The binder covered a mostly helical surface of archaeal large ribosomal subunit protein uL13, where nonpolar side chains lay among arginines projecting from the helices and adjoining loops. The binder was a nanobody of 113 residues, numbered here sequentially and not by an antibody scheme.

Target sequence: MSGMNIDGDNMILGRMANEVAQYLLAGQNVTIVNAEKVIITGNKENIFKRFKHRTDLSDRANPTHGPFFPKTPARIVRRTIRGMLPWRKPSGRAAYRRLRVFEGVPETLDGTDFTKIENADGARLGTHKIMRVDELSRYLRGE

Starting nanobody: QVQLVESGGGLVQPGRSLRLSCAASGYISDGNTMAWYRQAPGKQRELVASIALLFITNYADSVKGRFTISRDNGKNTVYLQMNSLKPEDTAVYYCNVPSLGYWGQGTQVTVSS

All structures and outcomes described here were computed predictions, and none was tested in the laboratory.

At the start, the binder's CDR2 laid Leu53, Leu54, Phe55 and Ile56 against target residues including Pro70, Phe69, Arg50 and Ile40. Its CDR3 ran alongside target Met84, Trp87 and Arg88. Binder Asp30 in CDR1 formed a salt bridge with target Arg54, and framework Asp61 paired with target Arg15 and Arg124. Each mutant was compared with the parent sequence, meaning the best design at that point.

The mutant T33S/A52K/F55W/L100K was predicted to bind far worse. In the parent sequence, Thr33 had rested on target Gly83 and Met84, Ala52 had grazed target Thr80, and Phe55 and Leu100 had lain against target Arg50 and Arg88, respectively. The mutant could not be placed reliably. Adding lysines near an arginine-rich surface may have caused repulsion, but no single replacement could be blamed.

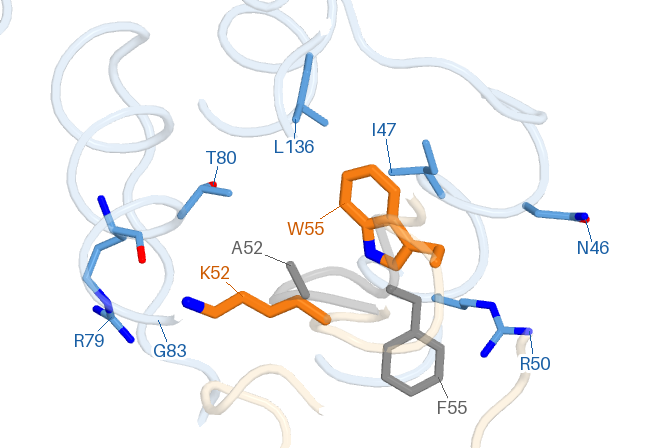
F55W and A52K are laid onto the parent's pose near target Arg50, Arg79 and Thr80, with old side chains gray, new ones orange and target residues blue. In every panel, a dashed line is a polar contact in that particular model; the text counts only contacts that most of the models share.

With N32D alone, the nanobody was predicted to bind better. Asn32 in CDR1 had no lasting partner, whereas aspartate, of nearly the same size but negatively charged, formed a salt bridge with target Arg88. Neighboring binder Thr33 also gained a hydrogen bond to the backbone of target Gly83. The new charge pair was the likeliest cause of the gain, and N32D entered the parent sequence.

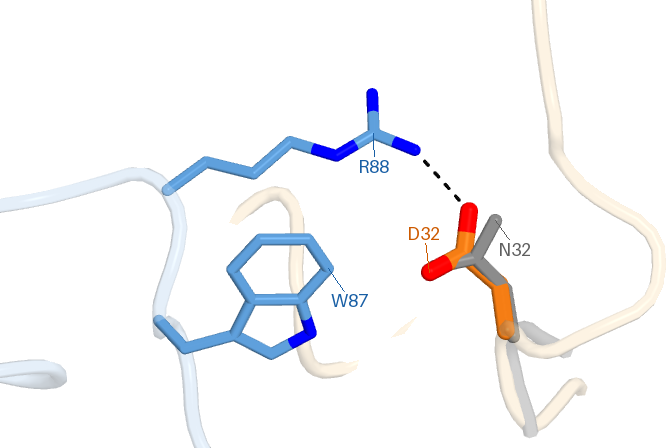
N32D is shown beside target Trp87 and Arg88.

I56V/L100V was predicted to bind worse and was dropped. The smaller valines kept the same partners, target Ile40 for position 56 and target Arg88 for position 100, but the backbone hydrogen bond from binder Gly101 to target Lys89 disappeared. Shorter side chains may have seated the loops less snugly.

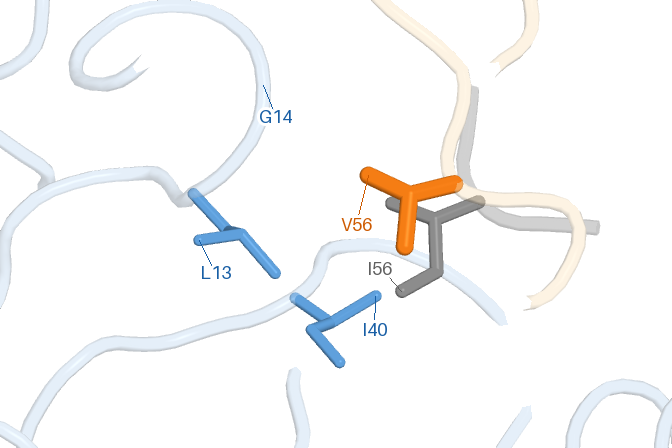
I56V appears with target Leu13, Gly14 and Ile40.

Worse binding was also predicted for D30E/I56L/N58E/P98I. Binder Glu30 kept the salt bridge to target Arg54, and Ile98 stayed on target Met84. In CDR2, Leu56 additionally reached target Leu13, and Glu58 gained a salt bridge to target Arg15. However, binder Thr33 traded packing on target Gly83 for a backbone hydrogen bond, and Gly101 lost its bond to target Lys89. These mixed changes did not clearly explain the decline.

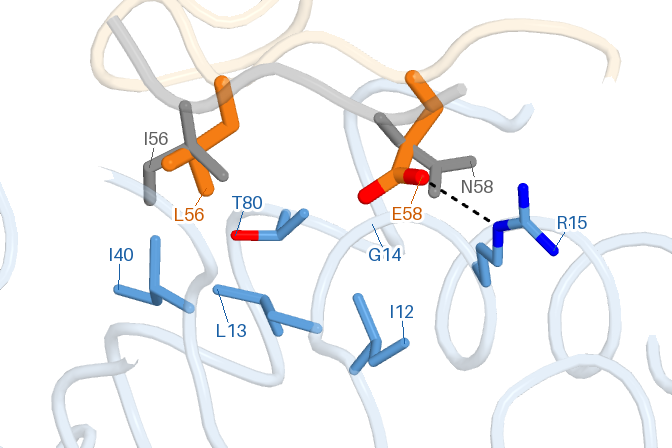
N58E and I56L are shown near target Leu13, Arg15 and Ile40.

The pair D32E/S99A was predicted to bind better. Binder Glu32 preserved the salt bridge to target Arg88. In CDR3, Ser99 had leaned on target Trp87; Ala99 did so too, while also touching target Arg88 and forming backbone-to-backbone hydrogen bonds with target Leu85 and Arg88. A methyl group may have fitted this close approach more easily than a hydroxyl, although the two replacements were not separated. Both were carried forward.

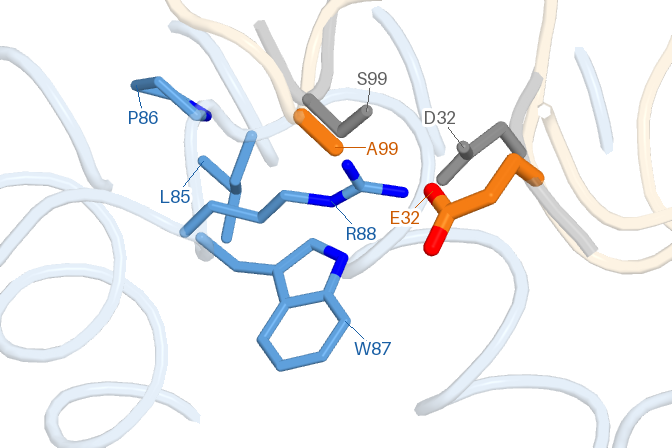
S99A and D32E appear along the target loop from Leu85 to Arg88.

For S29V/L53Y/F55R/P98L, predicted binding was far worse, and no dependable pose emerged. Binder Ser29 had touched target Pro67, Pro98 had covered target Met84, and Leu53 had nestled among target Phe69, Pro70, Arg79 and Thr80. Tyrosine may have crowded that site, and an arginine replacing binder Phe55 would have faced the like charge of target Arg50.

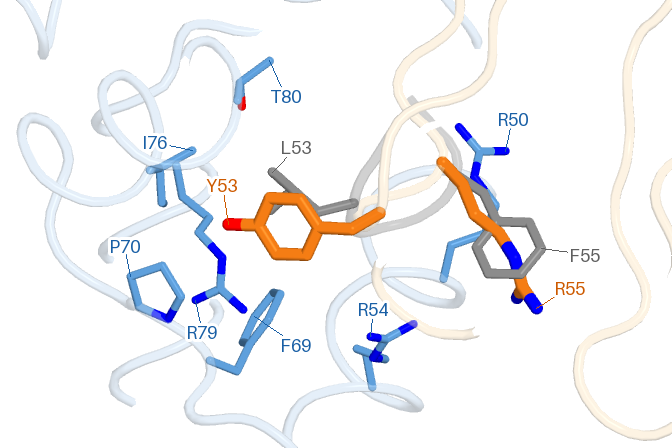
L53Y and F55R are shown with target Arg50, Phe69, Pro70 and Arg79.

The single replacement E32S was predicted to bind worse. Serine, short and uncharged, lost the salt bridge to target Arg88 and found no other stable contact, while binder Ala99 stopped packing against the same arginine. Together with N32D, this pointed to the value of a negative charge at binder position 32. The parent sequence kept its glutamate.

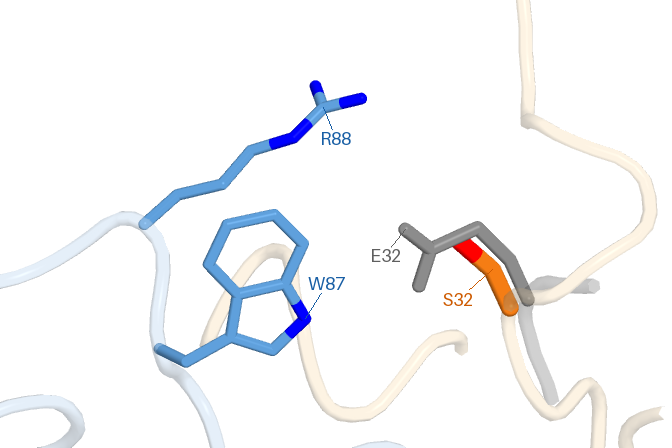
E32S appears next to target Trp87 and Arg88.

D30E/L54F left predicted binding about the same and was not adopted. Binder Glu30 paired with target Arg54 as aspartate had. Binder Phe54 retained leucine's contacts with target Phe51, Phe69, Leu136 and Leu140 and extended to Pro70 and Ile76. This hydrophobic patch apparently had room for a ring, but the wider contact brought no evident benefit.

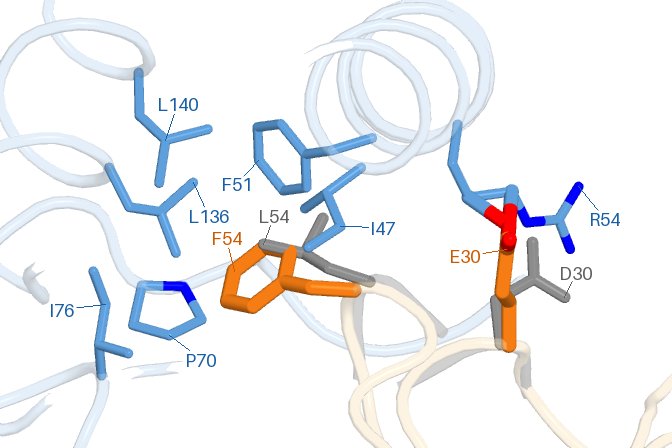
L54F and D30E are shown among target Phe51, Arg54, Pro70 and Ile76.

D30S/F55I/N58L/G101N was likewise predicted to bind about as well as the parent sequence, which stayed in place. Binder Ser30 exchanged the salt bridge to target Arg54 for a hydrogen bond. In CDR2, Ile55 left target Arg50 for nonpolar Ile47, Phe51 and Leu136, and Leu58 lay against target Arg15 and Asn18. Binder Asn101 lost glycine's bond to target Lys89. New hydrophobic packing may have offset the polar losses.

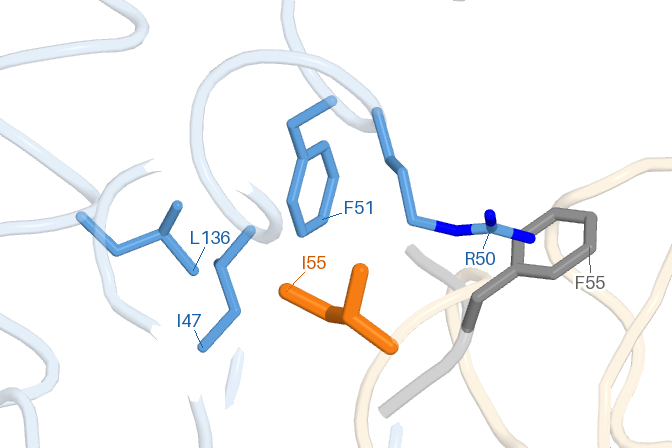
F55I appears with target Ile47, Arg50, Phe51 and Leu136.

With F55Q/L100E, the nanobody was expected to bind worse. Binder Gln55 remained on target Arg50, and Glu100 replaced leucine's packing on target Arg88 with a salt bridge. Meanwhile, binder Ala99 lost its packing on that arginine, and Gly101 its bond to target Lys89. The added charge pair may not have repaid the disturbance to CDR3, or the loss of a hydrophobic side chain at position 55.

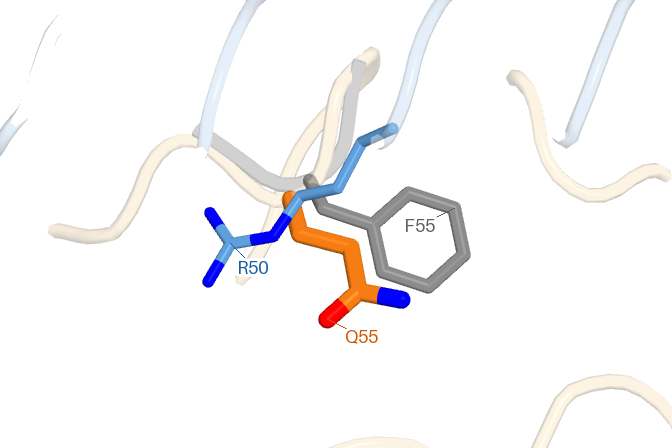
F55Q is shown against target Arg50.

T33D/N58L was predicted to bind far worse, with no trustworthy placement on the target. Binder Thr33 had packed against target Gly83 and hydrogen-bonded to its backbone, while Asn58 had touched target Gly14 and Arg15. Because Leu58 had been tolerated in another combination, suspicion fell on Asp33: a carboxylate pressed against backbone would shed water without gaining a countercharge.

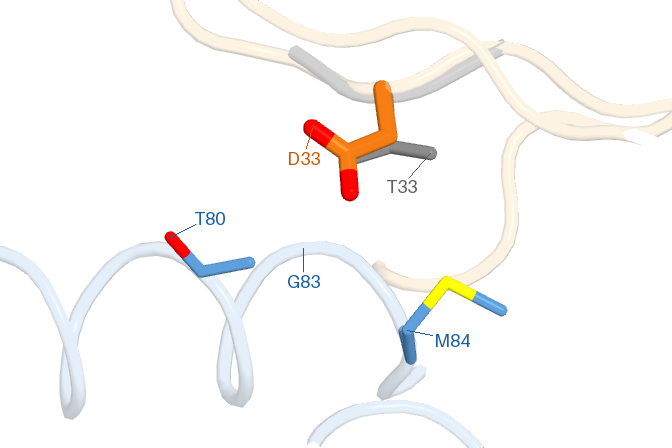
T33D is laid onto the parent's pose beside target Thr80, Gly83 and Met84.

The prediction for Y27T/L53N/I56L/A99Y was also far worse binding, again without a reliable pose. Binder Tyr27 had only brushed target Gly66 and Pro67, and the replacement at position 56, beside target Ile40, was conservative. More plausibly, polar Asn53 gave up leucine's packing around target Pro70, or bulky Tyr99 could not fit where alanine had hugged the target backbone.

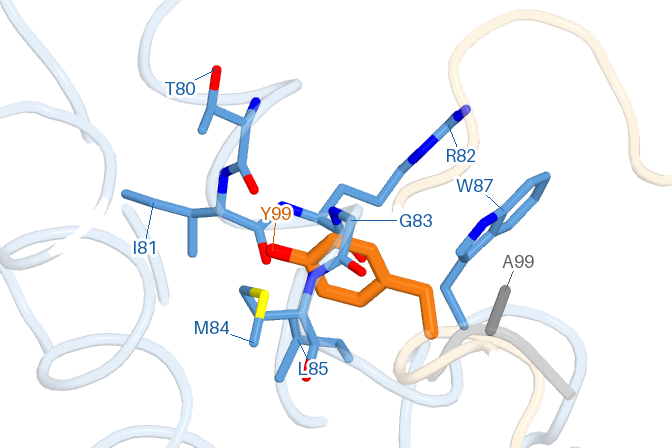
A99Y is laid onto the parent's pose near target Gly83, Met84, Leu85 and Trp87.

L54F/F55G/P98R/A99S was predicted to bind far worse. Binder Phe54 still occupied the hydrophobic patch, but Gly55 offered target Arg50 only a backbone hydrogen bond. In CDR3, Arg98 stayed on target Met84 and hydrogen-bonded to target Asn18, while Ser99 lost alanine's backbone bonds and scarcely reached the target loop. Binder Leu47 also parted from target Asn18. The damage seemed to be spread across the interface.

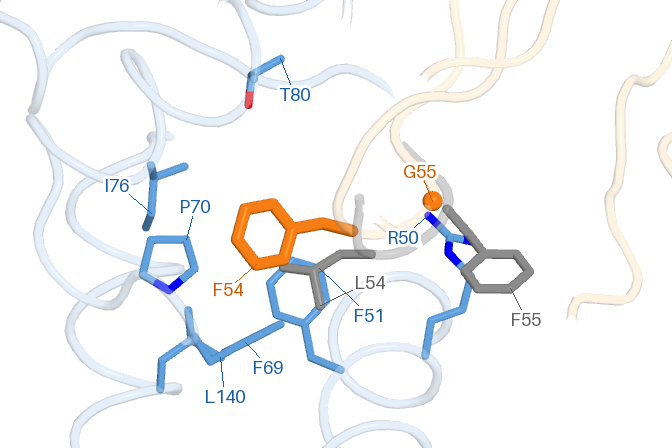
L54F and F55G are shown with target Arg50, Phe51, Phe69 and Pro70.

Far worse binding was predicted for N58D/P98R as well. Binder Asp58 gained a salt bridge to target Arg15 but left target Gly14. Binder Arg98 again reached target Asn18, framework Leu47 again lost that contact, and Ala99 lost its backbone bond to target Leu85. The recurring pattern suggested that a long, charged residue was a poor substitute for compact proline, though P98R was never tried alone.

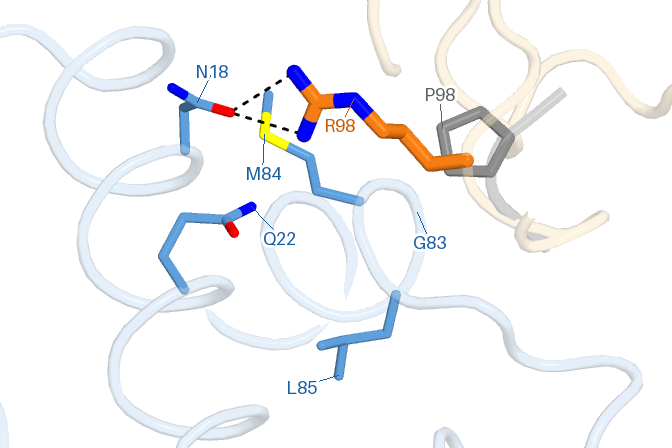
P98R appears near target Asn18, Gln22 and Met84.

The mutant G31N/L53M/N58L/P98A was predicted to bind worse. Binder Asn31 added a hydrogen bond to target Arg54, and Met53 extended leucine's contacts to target Ile76. Binder Ala98 remained on target Met84, while Leu58 shifted from target Gly14 to Asn18, which framework Leu47 no longer touched. The contacts gave no clear explanation, although replacing a glycine and a proline could have altered the loops' preferred shapes.

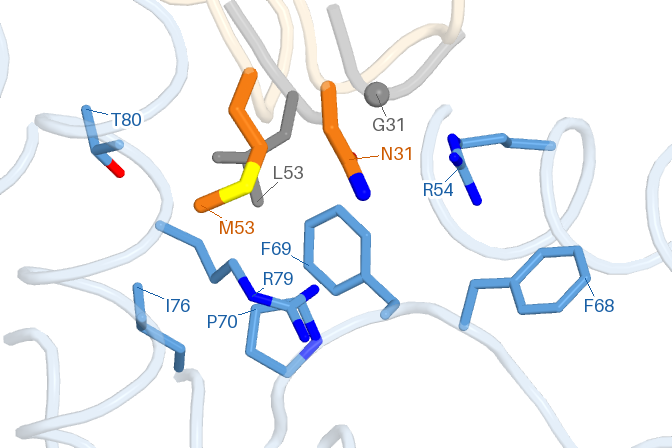
L53M and G31N are shown among target Arg54, Phe69, Pro70 and Ile76.

D30E/A52F/I56L/N58D was predicted to bind better. Binder Ala52 had lacked a steady partner, but Phe52 reached target Leu13, Gly14 and Thr80, apparently filling unused space. Binder Asp58 formed a salt bridge with target Arg15 and a hydrogen bond to its backbone. Binder Leu56 touched target Ile47 as well as Ile40, Phe55 gained target Phe51, and Glu30 held on to target Arg54. Only A52F had not appeared before, which made it a tempting explanation, but no mutant isolated it. All four replacements joined the parent sequence.

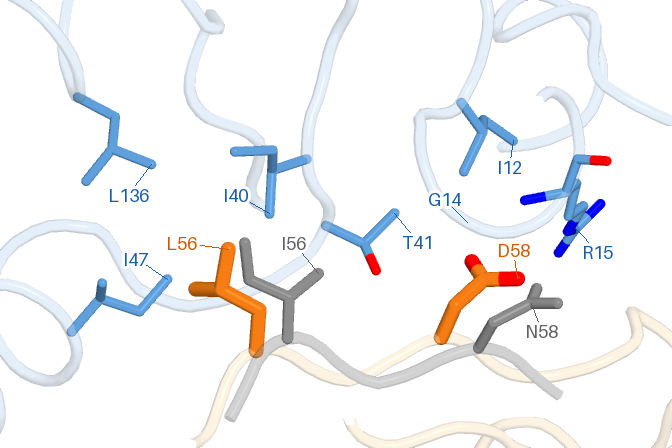
N58D and I56L appear with target Gly14, Arg15, Ile40 and Ile47.

With L56F/A99F, predicted binding became far worse, and the nanobody adopted a different pose. Binder Phe56 lay against target Phe51, Arg54, Phe69 and Leu140 instead of Ile40 and Ile47, while binder Phe99 met target Arg50 instead of Trp87 and Arg88. One or both rings were probably too large for the original arrangement, and the mutant was discarded.

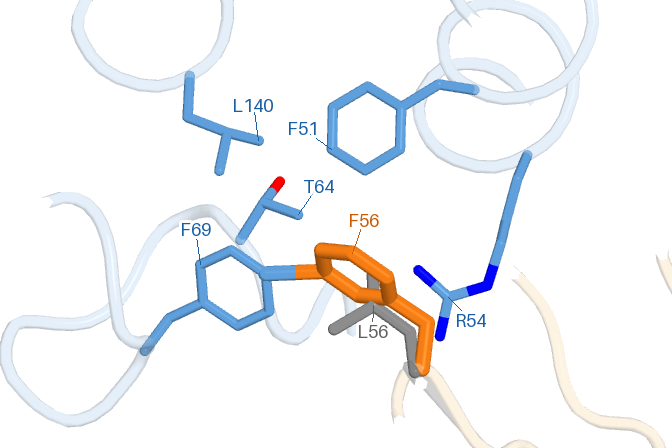
L56F is shown near target Phe51, Arg54, Phe69 and Leu140, with the parent laid onto the mutant's pose.

The best design overall carried D30E/N32E/A52F/I56L/N58D/S99A. It was predicted to bind far better than the starting nanobody, and its interface was modelled with confidence.

Final sequence: QVQLVESGGGLVQPGRSLRLSCAASGYISEGETMAWYRQAPGKQRELVASIFLLFLTDYADSVKGRFTISRDNGKNTVYLQMNSLKPEDTAVYYCNVPALGYWGQGTQVTVSS

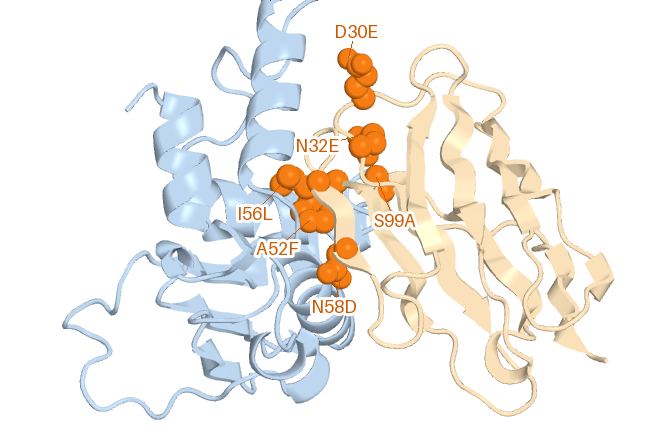
The whole final complex is shown with the target pale blue, the binder pale orange and the side chains that differ from the start as orange spheres.

Overall, the predictions favored a binder that met this target's arginines with well-placed acidic side chains. The clearest case was aspartate or glutamate at binder position 32, facing target Arg88. Binder Asp58 and Asp61 paired with target Arg15, and either acid at position 30 paired with target Arg54, although serine was tolerated there in one combination. A new salt bridge did not guarantee a gain, as the mutants containing Glu58 or Glu100 showed.

They also favored a hydrophobic CDR2: Phe52 against target Leu13 and Thr80, Leu53 against target Pro70, leucine or phenylalanine at 54 near target Phe69, a sizeable nonpolar residue at 55, and an aliphatic one at 56 beside target Ile40. Along the target stretch from Gly83 to Lys89, the preferred binder residues were Thr33, Pro98, a small Ala99 and Leu100. The features to avoid, all inferred from combined replacements, were added positive charges, aspartate at 33, polar residues at 53 or 55, loss of Pro98, and aromatic bulk at 99 or perhaps 56.